# Reading a Nanobody Interface, One Mutation at a Time

W38 is the residue to notice first on this target: a broad tryptophan held in a loop, where a binder can lay side chains against it. It belongs to the YdhG-like domain-containing protein from Larkinella. Nearby lie a strand tyrosine, Y51, a loop carrying two neighboring arginines, R84 and R85, and a helix ending in the aromatic F123.

Target sequence: MTVDEYINRQTPEIHRLLDHIRRLILEAAPRIQEKINWGVPFYSHKGQLCYLNPLRSSEVAVDLCFLRGYELTNAQNVLENRGRRTVRSLVIRAGEVNEELIRELLQEAIQLNETSKEKPATFQRKRD

The binder is a nanobody, numbered sequentially along its chain. At the start, its T33, Y37, A50 and L58 surround the target's W38, while V2, F31, Y99 and Y104 gather on F123. D53 hydrogen-bonds to T86 and V87.

Starting binder: EVQLVESGGGLVQAGESLRLSCAASGSLSDFETVGWYRQPPGKQREGVAAIIDDDTILYAESVKGRFAISKANAKNTVYLQMNSLRPEDTAVYYCKVDYGTRGYWGQGTQVTVSS

Modelled complex:
Amino acid sequence: MTVDEYINRQTPEIHRLLDHIRRLILEAAPRIQEKINWGVPFYSHKGQLCYLNPLRSSEVAVDLCFLRGYELTNAQNVLENRGRRTVRSLVIRAGEVNEELIRELLQEAIQLNETSKEKPATFQRKRD
Amino acid sequence: EVQLVESGGGLVQAGESLRLSCAASGSLSDFETVGWYRQPPGKQREGVAAIIDDDTILYAESVKGRFAISKANAKNTVYLQMNSLRPEDTAVYYCKVDYGTRGYWGQGTQVTVSS
């Protein structure tokens, strides 16, 4: 399944919101990779960047989830922790899309990938 | 190096249930994401279900309400409970774990659902 196909299967309001956020992500840097992973859009740029998770609520909202969120400054004090180890996220509601804020968050996440590696992706062997 | 071994596949009738297991050689609590993919006959591999950061659970739209992912960290095992199976659920099912940019795949287990 492509991201286009995924978005086309959503309700019209979620579709528009996803398209809007998707455009901001793809514009944030050249050659951002986009794919469906575990049923939602995932994005990478020199490492893991973010994924989009439509919320199951009465509100029309999408959770923008930063995979290296714990390494972001959160200077704007807008990213939620929710007891998660690495992911930090911003719930974006229809009619409340703050493009400048989202671009700032995306730029910090991109800069993080460009200037520092993620924690080593080292998986240890099963202990004997 | 992480090794993953899937089990629990087989041949079942439409409407029946199966439970898949994936035993990991490393600690499952060390991985950011653990999950299941499937590859239907003649199609590309697609994501089915995942647990992210021991918190967020994601499902492909086609399996929501029918499949349930869980894990037992003490047993280093992730499970996929598949209820109300349909012929279109026929696929090789793969366990996958992620840590940073690295992903590790199991060998797969066949699930066949006859009408």
């Amino acid at each position: 399944m492509t991201v286009d196909e995924y978005i086309n299967r959503q309700t019209p309001e979620i579709h528009r919101l996803l398209d809007h956020i998707r455009r901001l992500i793809l514009e944030a840097a050249p050659r951002i990779q986009e794919k469906i992973n575990w049923g939602v859009p995932f994005y990478s740029h020199k490492g893991q960047l973010c994924y989009l998770n439509p919320l199951r609520s009465s509100e029309v909202a999408v959770d923008l989830c930063f995979l290296r969120g714990y390494e972001l400054t959160n200077a704007q004090n807008v990213l939620e922790n929710r007891g998660r180890r690495t992911v930090r996220s911003l719930v974006i509601r229809a009619g409340e899309v703050n493009e400048e804020l989202i671009r700032e968050l995306l730029q910090e996440a991109i800069q993080l990938n460009e200037t520092s590696k993620e924690k080593p992706a080292t998986f240890q062997r099963k202990r004997d | 190096e992480v090794q993953l071994v899937e089990s629990g596949g087989g041949l079942v009738q439409a409407g029946e249930s199966l439970r898949l297991s994936c035993a990991a050689s490393g600690s499952l609590s060390d991985f950011e994401t653990v999950g299941w993919y499937r590859q239907p006959p003649g199609k590309q591999r697609e994501g089915v279900a995942a647990i992210i950061d021991d918190d967020t659970i994601l499902y492909a739209e086609s399996v929501k309400g029918r499949f349930a992912i869980s894990k037992a960290n003490a047993k280093n095992t992730v499970y996929l409970q598949m209820n109300s199976l349909r012929p279109e659920d026929t696929a090789v099912y793969y366990c996958k774990v992620d840590y940073g940019t690295r992903g590790y795949w199991g060998q797969g287990t066949q699930v066949t659902v006859s009408s």

No binding was measured here; the structures and the outcomes alike are computed. Each mutation is made on the best design so far, called the parent.

## Trial 1: F31L

What happens when the binder's F31, in CDR1, becomes leucine?

Computed binding stays about level, and the parent is kept. F31 rests on the target's F123, and L31 has no lasting contact with the target. Meanwhile the neighboring D30 forms a salt bridge with the target's R85, which may offset the lost aromatic contact.

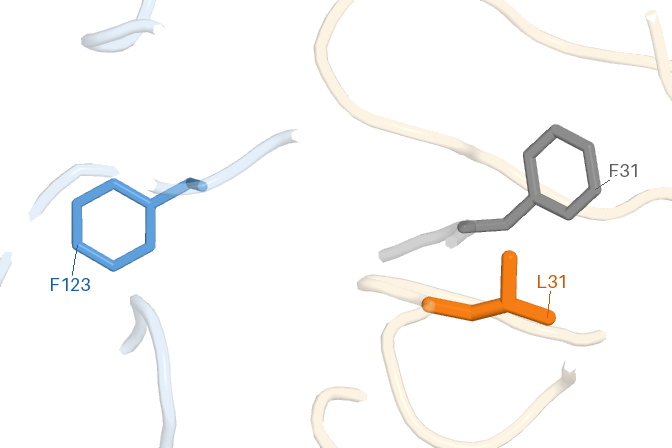
F31L beside the target's F123, with the old side chain in gray, the new one in orange and the target in blue. The close-ups each come from a single predicted structure, whose polar contacts are dashed; the discussion ignores those that don't recur across predictions.

## Trial 2: D30F

Next door in CDR1, what does replacing the acidic D30 with phenylalanine do?

The mutation is predicted to improve binding, and D30F becomes part of the parent. D30 only grazes the target's R85; F30 lightly touches both R85 and T122. Elsewhere, F31 gains a hydrogen bond from its backbone to R85, and T101 settles against E118. The larger aromatic side chain may simply offer more surface here.

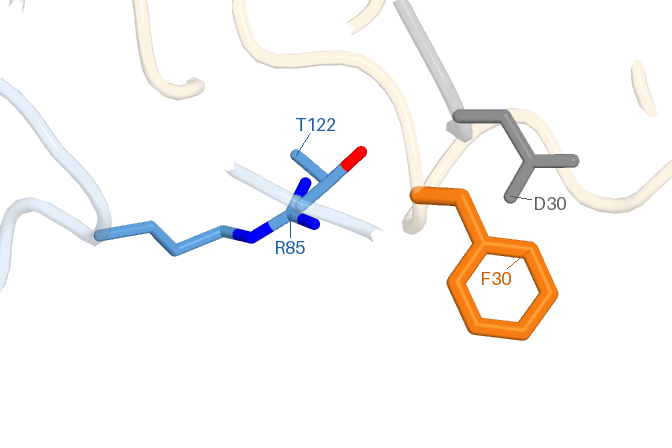
D30F near the target's R85 and T122.

## Trial 3: Y99L

In CDR3, can leucine stand in for the binder's Y99?

Computed binding goes down, so the parent keeps its tyrosine. Y99 lies against the target's P120. The model finds no reliable placement for L99, so its contacts cannot be read. Leucine is greasy but lacks an aromatic ring, a plausible reason for the loss.

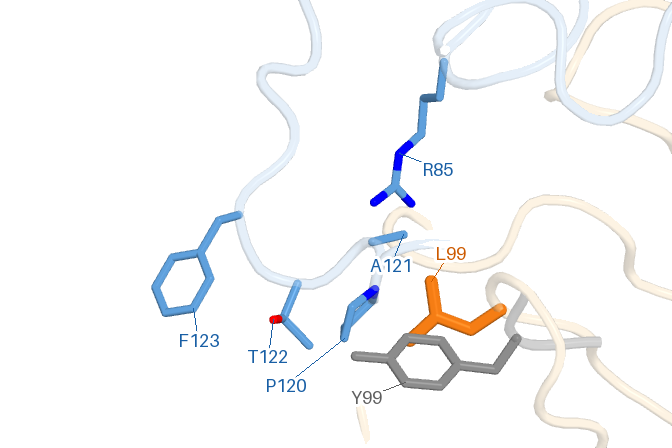
Y99L near the target's P120, A121 and F123, with R85 and T122 also drawn.

## Trial 4: L28A

How much does the size of L28, early in CDR1, matter?

Cutting it to alanine is predicted to impair binding severely, and the parent stands. Yet L28 has no lasting contact with the target, and the placement of A28 is uncertain. The contacts therefore do not explain the result; the smaller side chain may support the binder's own loop less well.

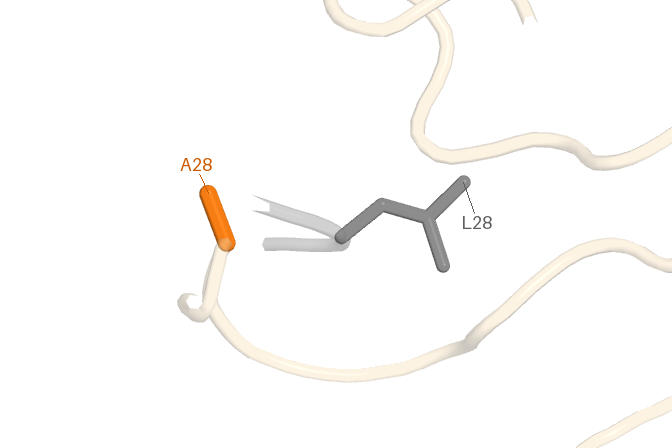
L28A laid onto the earlier design's pose, with no target residue close enough to be drawn.

## Trial 5: F30D/F31D/E32Y/T56I

What if three CDR1 residues and T56 in CDR2 change together?

The set is expected to reduce affinity greatly, and it is not carried forward. In the parent, F30 lightly touches the target's R85 and T122, F31 hydrogen-bonds to R85 through its backbone, E32 lies on T86, and T56 grazes Y51 and N53. None of the replacements can be placed with confidence. Losing the aromatic F30 may contribute, but four simultaneous changes cannot be separated.

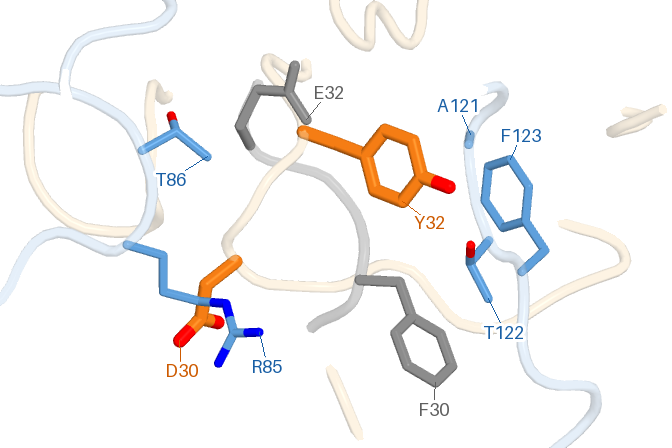
E32Y and F30D near the target's R85, T86, A121, T122 and F123.

## Trial 6: F31E

Does a lone glutamate at position 31 of CDR1 fare differently?

It is predicted to weaken binding sharply, and the parent is unchanged. The known contact of F31 is a backbone hydrogen bond to the target's R85, which a new side chain need not remove. With E31 not reliably placed, the contacts leave the size of this loss unexplained.

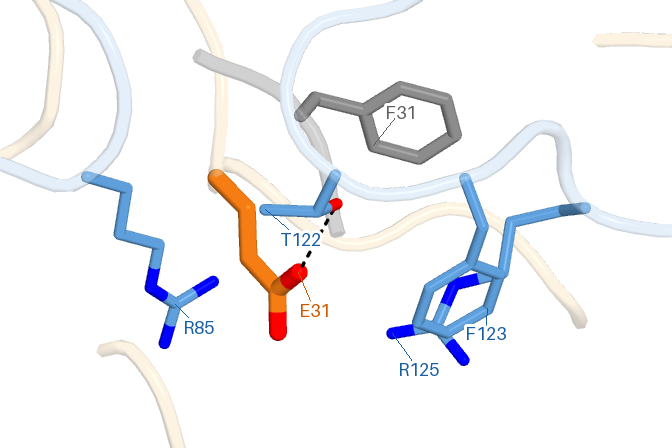
F31E near the target's R85, T122, F123 and R125.

## Trial 7: F31L/I52M/D98E/G100S

What comes of four conservative-looking mutations spread over all three CDRs?

Together they are predicted to diminish binding by a large margin, leaving the parent in place. F31 offers its backbone hydrogen bond to the target's R85, I52 sits on Y51, D98 brushes W38 and G100 brushes K119. The new side chains have no trustworthy positions. A poorer fit of methionine against Y51 is possible, but nothing here isolates it.

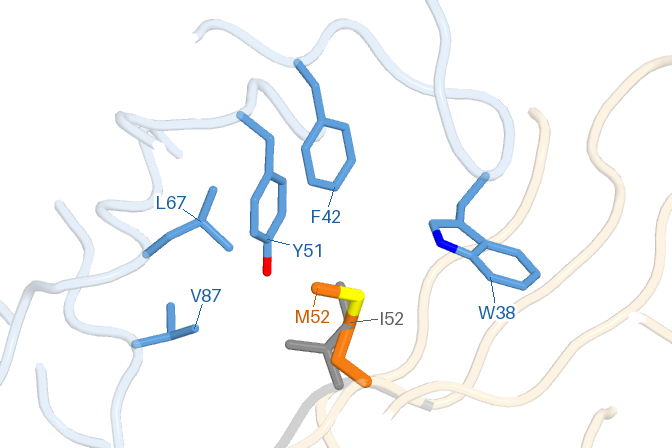
I52M near the target's W38, F42, Y51, L67 and V87.

## Trial 8: D53H

In CDR2, can histidine do the work of D53?

Computed binding goes down, and D53 stays. Its side chain hydrogen-bonds to the backbone of the target's T86 and V87 and to the side chain of T86, while also resting on R84. H53 cannot be placed dependably. Histidine lacks aspartate's negative charge, which probably suits this arginine-rich loop.

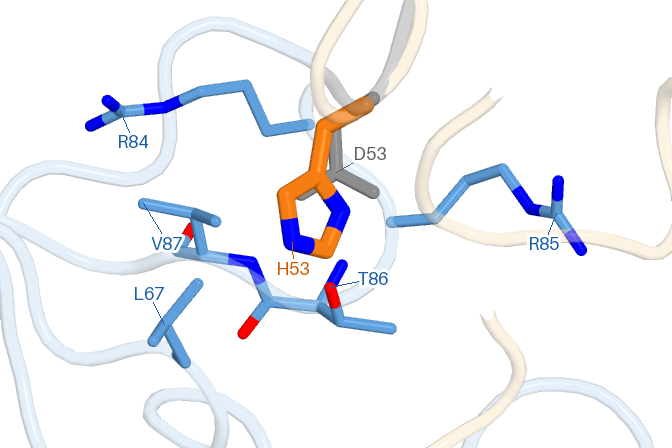
D53H laid onto the earlier design's pose, near the target's L67, R84, R85, T86 and V87.

## Trial 9: G100R

What does a long, charged side chain do at G100, in the middle of CDR3?

G100R is predicted to boost binding by a large margin and joins the parent. G100 merely grazes the target's K119, and R100 merely grazes Y70. The binder also shifts, giving up F31's backbone hydrogen bond to R85 and Y99's contact with P120. These contacts do not account for so large a gain, though arginine does add reach that glycine lacks.

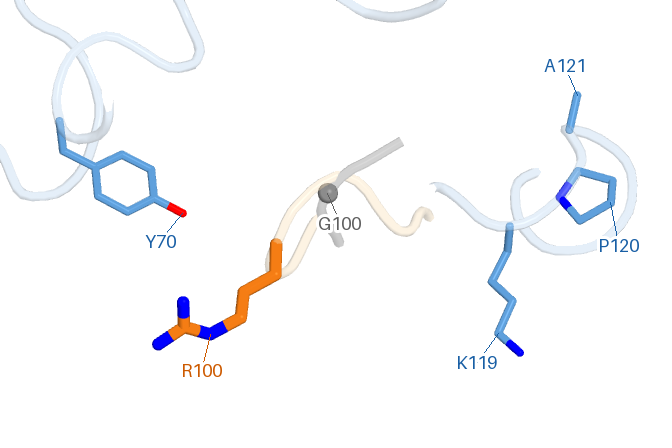
G100R near the target's Y70, K119, P120 and A121.

## Trial 10: T101S

Is the methyl group of T101, also in CDR3, needed?

Serine leaves computed binding about the same, so the parent keeps threonine. T101 lies against the target's E118, whereas S101 hydrogen-bonds to Y70 in a shifted arrangement. R102 now rests on K119, and G103 pairs backbone to backbone with T122. Both residues are small and carry a hydroxyl, which fits the lack of change.

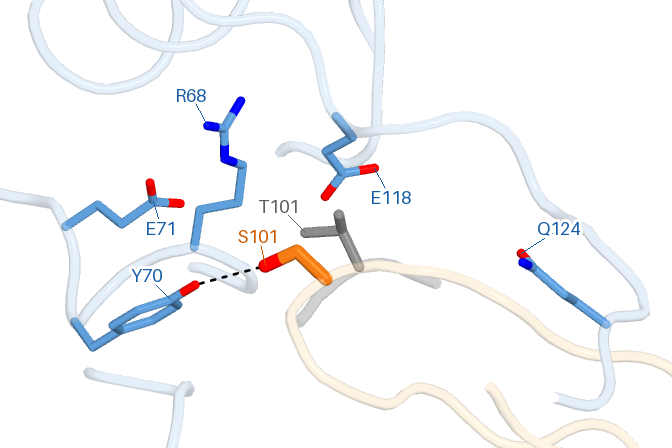
T101S near the target's R68, Y70, E71, E118 and Q124.

## Trial 11: I52L

Will leucine, the same size as isoleucine, serve at position 52 in CDR2?

It is expected to reduce affinity greatly, and I52 remains in the parent. I52 sits on two aromatic target residues, W38 and Y51; L52 has no dependable placement. Since size and greasiness are matched, the shape of the side chain may be what matters.

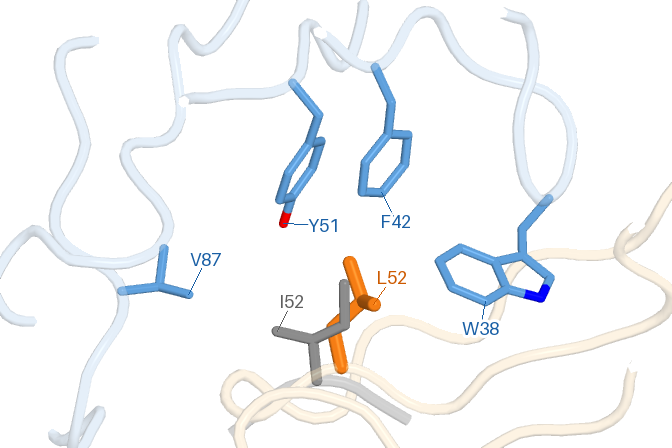
I52L near the target's W38, F42, Y51 and V87.

## Trial 12: Y104K

Near the end of CDR3, what follows from trading the aromatic Y104 for lysine?

Binding is predicted to strengthen, and K104 is carried forward. Y104 only brushes the target's Q124, and K104 makes no lasting contact at all. The contacts give no reason for the gain; they show only that little was there to lose.

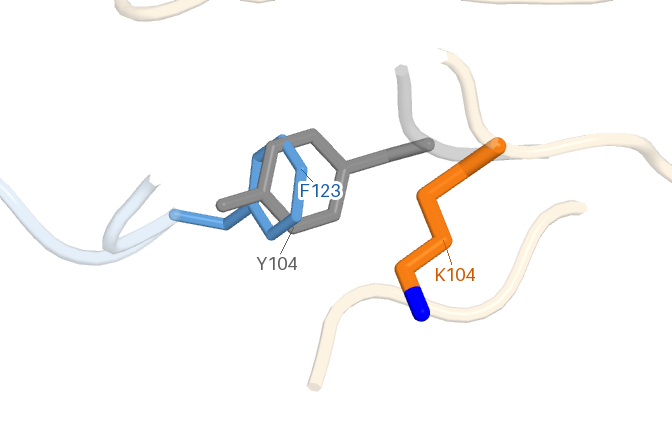
Y104K near the target's F123.

## Trial 13: S29D/F30S/I52F/R102D

How does the parent respond to two CDR1 mutations, one in CDR2 and one in CDR3?

The combination is predicted to impair binding severely, and the parent is retained. S29 and F30 both hydrogen-bond to the target's R85 through their backbones, F30 also lies on F123, I52 sits on W38 and Y51, and R102 lightly touches P120, A121 and F123. No replacement is confidently placed. Disturbing I52 may be part of the cost, but the blame cannot be divided.

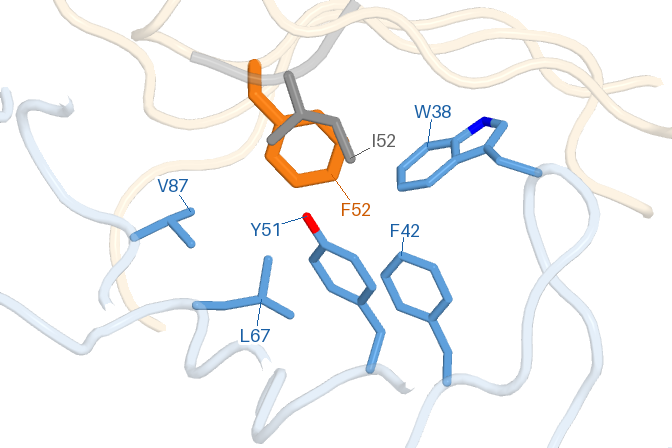
I52F near the target's W38, F42, Y51, L67 and V87.

## Trial 14: F31D/D55T/T101R/R102Y

What do four mutations do when one falls in CDR1, one in CDR2 and two in CDR3?

As a set they are predicted to enhance binding, and all four enter the parent. D31 hydrogen-bonds to the target's Y70, replacing F31's backbone bond to R85. D55 gives up its contact with R84, and T55 only skims G83, R84 and R85. T101 had touched Q48 and E118; R101 instead lies on K46 and reaches the backbone of N113 and S116 with its side chain. Y102 hydrogen-bonds to the backbone of K117 and covers K119, P120 and F123, where R102 made only light contact.

The binder shifts too. E1 and V2 gain backbone pairing with Q124 and T122, and E1 meets F123, while S29 and F30 lose their bonds to R85 and F30 leaves F123. The larger CDR3 side chains may help, but no single mutation can claim the gain.

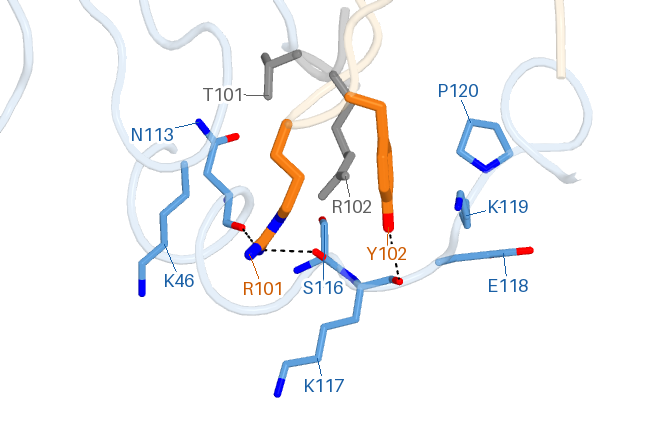
T101R and R102Y, with the old binder laid onto the new pose, near the target's K46, N113, S116, K117, E118, K119 and P120.

## Trial 15: R100G

With its surroundings changed, how does the parent respond when R100 in CDR3 returns to glycine?

The reversal is predicted to weaken binding drastically, so R100 stays. R100 forms a salt bridge with the target's E71 and lies along R68, despite the like charge. G100 barely reaches Q48. The binder shifts, losing the backbone pairing of E1 and V2, though V2, I52 and D53 pick up contacts with F123, W38 and R84. Loss of the charge facing E71 is a likely cause.

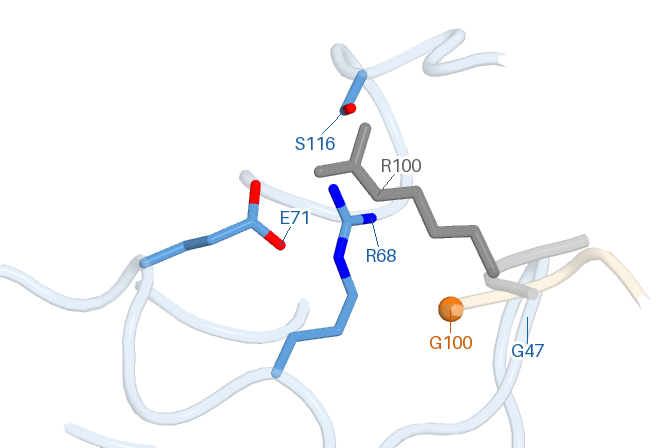
R100G near the target's G47, R68, E71 and S116.

## Trial 16: Y102P

Can proline replace Y102 in CDR3?

Computed binding goes down steeply, and the parent keeps tyrosine. Y102 bonds to the backbone of the target's K117 and covers K119, P120 and F123; P102 holds no lasting contact. E1 and V2 also lose their backbone pairing as the binder moves. Proline has neither the aromatic ring nor the hydroxyl, which probably explains much of the loss.

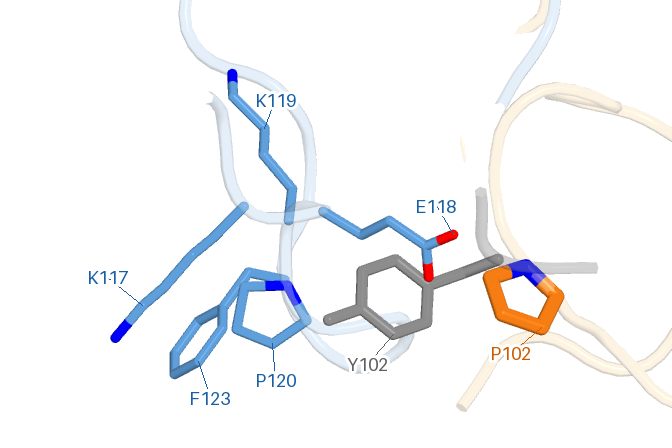
Y102P near the target's K117, E118, K119, P120 and F123.

## Trial 17: V97I

Does one extra carbon at V97, at the start of CDR3, make a difference?

Predicted binding is essentially unchanged, and valine stays in the parent. Both V97 and I97 rest on the target's F123. The two side chains are similarly greasy, so a similar result is reasonable.

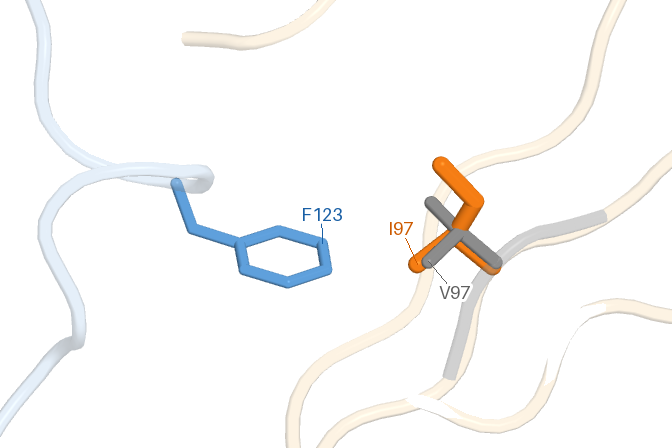
V97I near the target's F123.

## Trial 18: E32Y/R100G/R101T/Y102G

What if E32 in CDR1 changes along with three consecutive CDR3 residues?

The group is predicted to diminish binding drastically, and the parent is kept. E32 trades its hydrogen bond with the target's T122 for contact with A121. R100 loses its salt bridge with E71, R101 its bonds to the backbone of N113 and S116, and Y102 its contacts from K117 to F123. G100 and T101 only skim Q48 and E118, and G102 holds nothing. D53 gains contact with R84 and V87, but E1 and V2 lose their pairing. R100G alone is already very costly in trial 15; the other shares remain unknown.

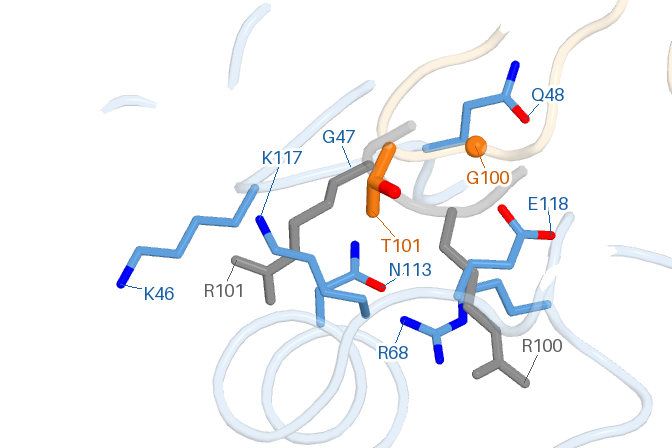
R100G and R101T near the target's K46, G47, Q48, R68, N113, K117 and E118.

## What this target wants from a binder

The best design is the parent that came out of trial 14, predicted to bind far better than the start.

Final binder: EVQLVESGGGLVQAGESLRLSCAASGSLSFDETVGWYRQPPGKQREGVAAIIDDTTILYAESVKGRFAISKANAKNTVYLQMNSLRPEDTAVYYCKVDYRRYGKWGQGTQVTVSS

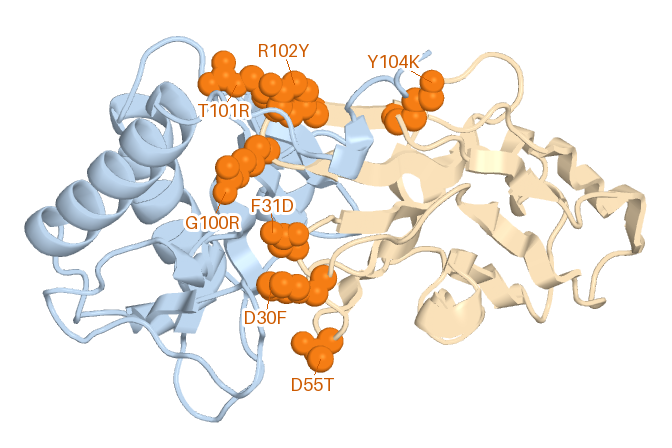
The whole final complex, with the target in pale blue, the binder in pale orange and the side chains that differ from the start as orange spheres.

The predictions favor an arginine at position 100 above all: adding it helps greatly, removing it hurts greatly, and in the final model it faces the target's E71. Beside it, position 102 favors tyrosine over proline, with an aromatic ring over P120 and F123 and a polar group near K117. R101 looks useful in its contacts, but it was never tested alone.

Against W38 and Y51, the predictions favor isoleucine at 52. Leucine alone is costly there, and methionine and phenylalanine appear only in losing groups. Aspartate at 53 suits the loop from R84 to V87 better than histidine does. Tyrosine at 99 is preferred to leucine, while position 97 accepts valine or isoleucine against F123.

CDR1 calls for more caution. Phenylalanine beats aspartate at 30. At 31, leucine is neutral in the starting design and glutamate is harmful in a later one, while aspartate appears in both a losing and a winning group, so its own effect is open. L28 is best left whole even though it does not touch the target. Lysine is favored over tyrosine at 104, for reasons the contacts do not reveal.

What to avoid, then, is trimming R100 or Y102, reshaping I52, or judging a residue by its target contacts alone.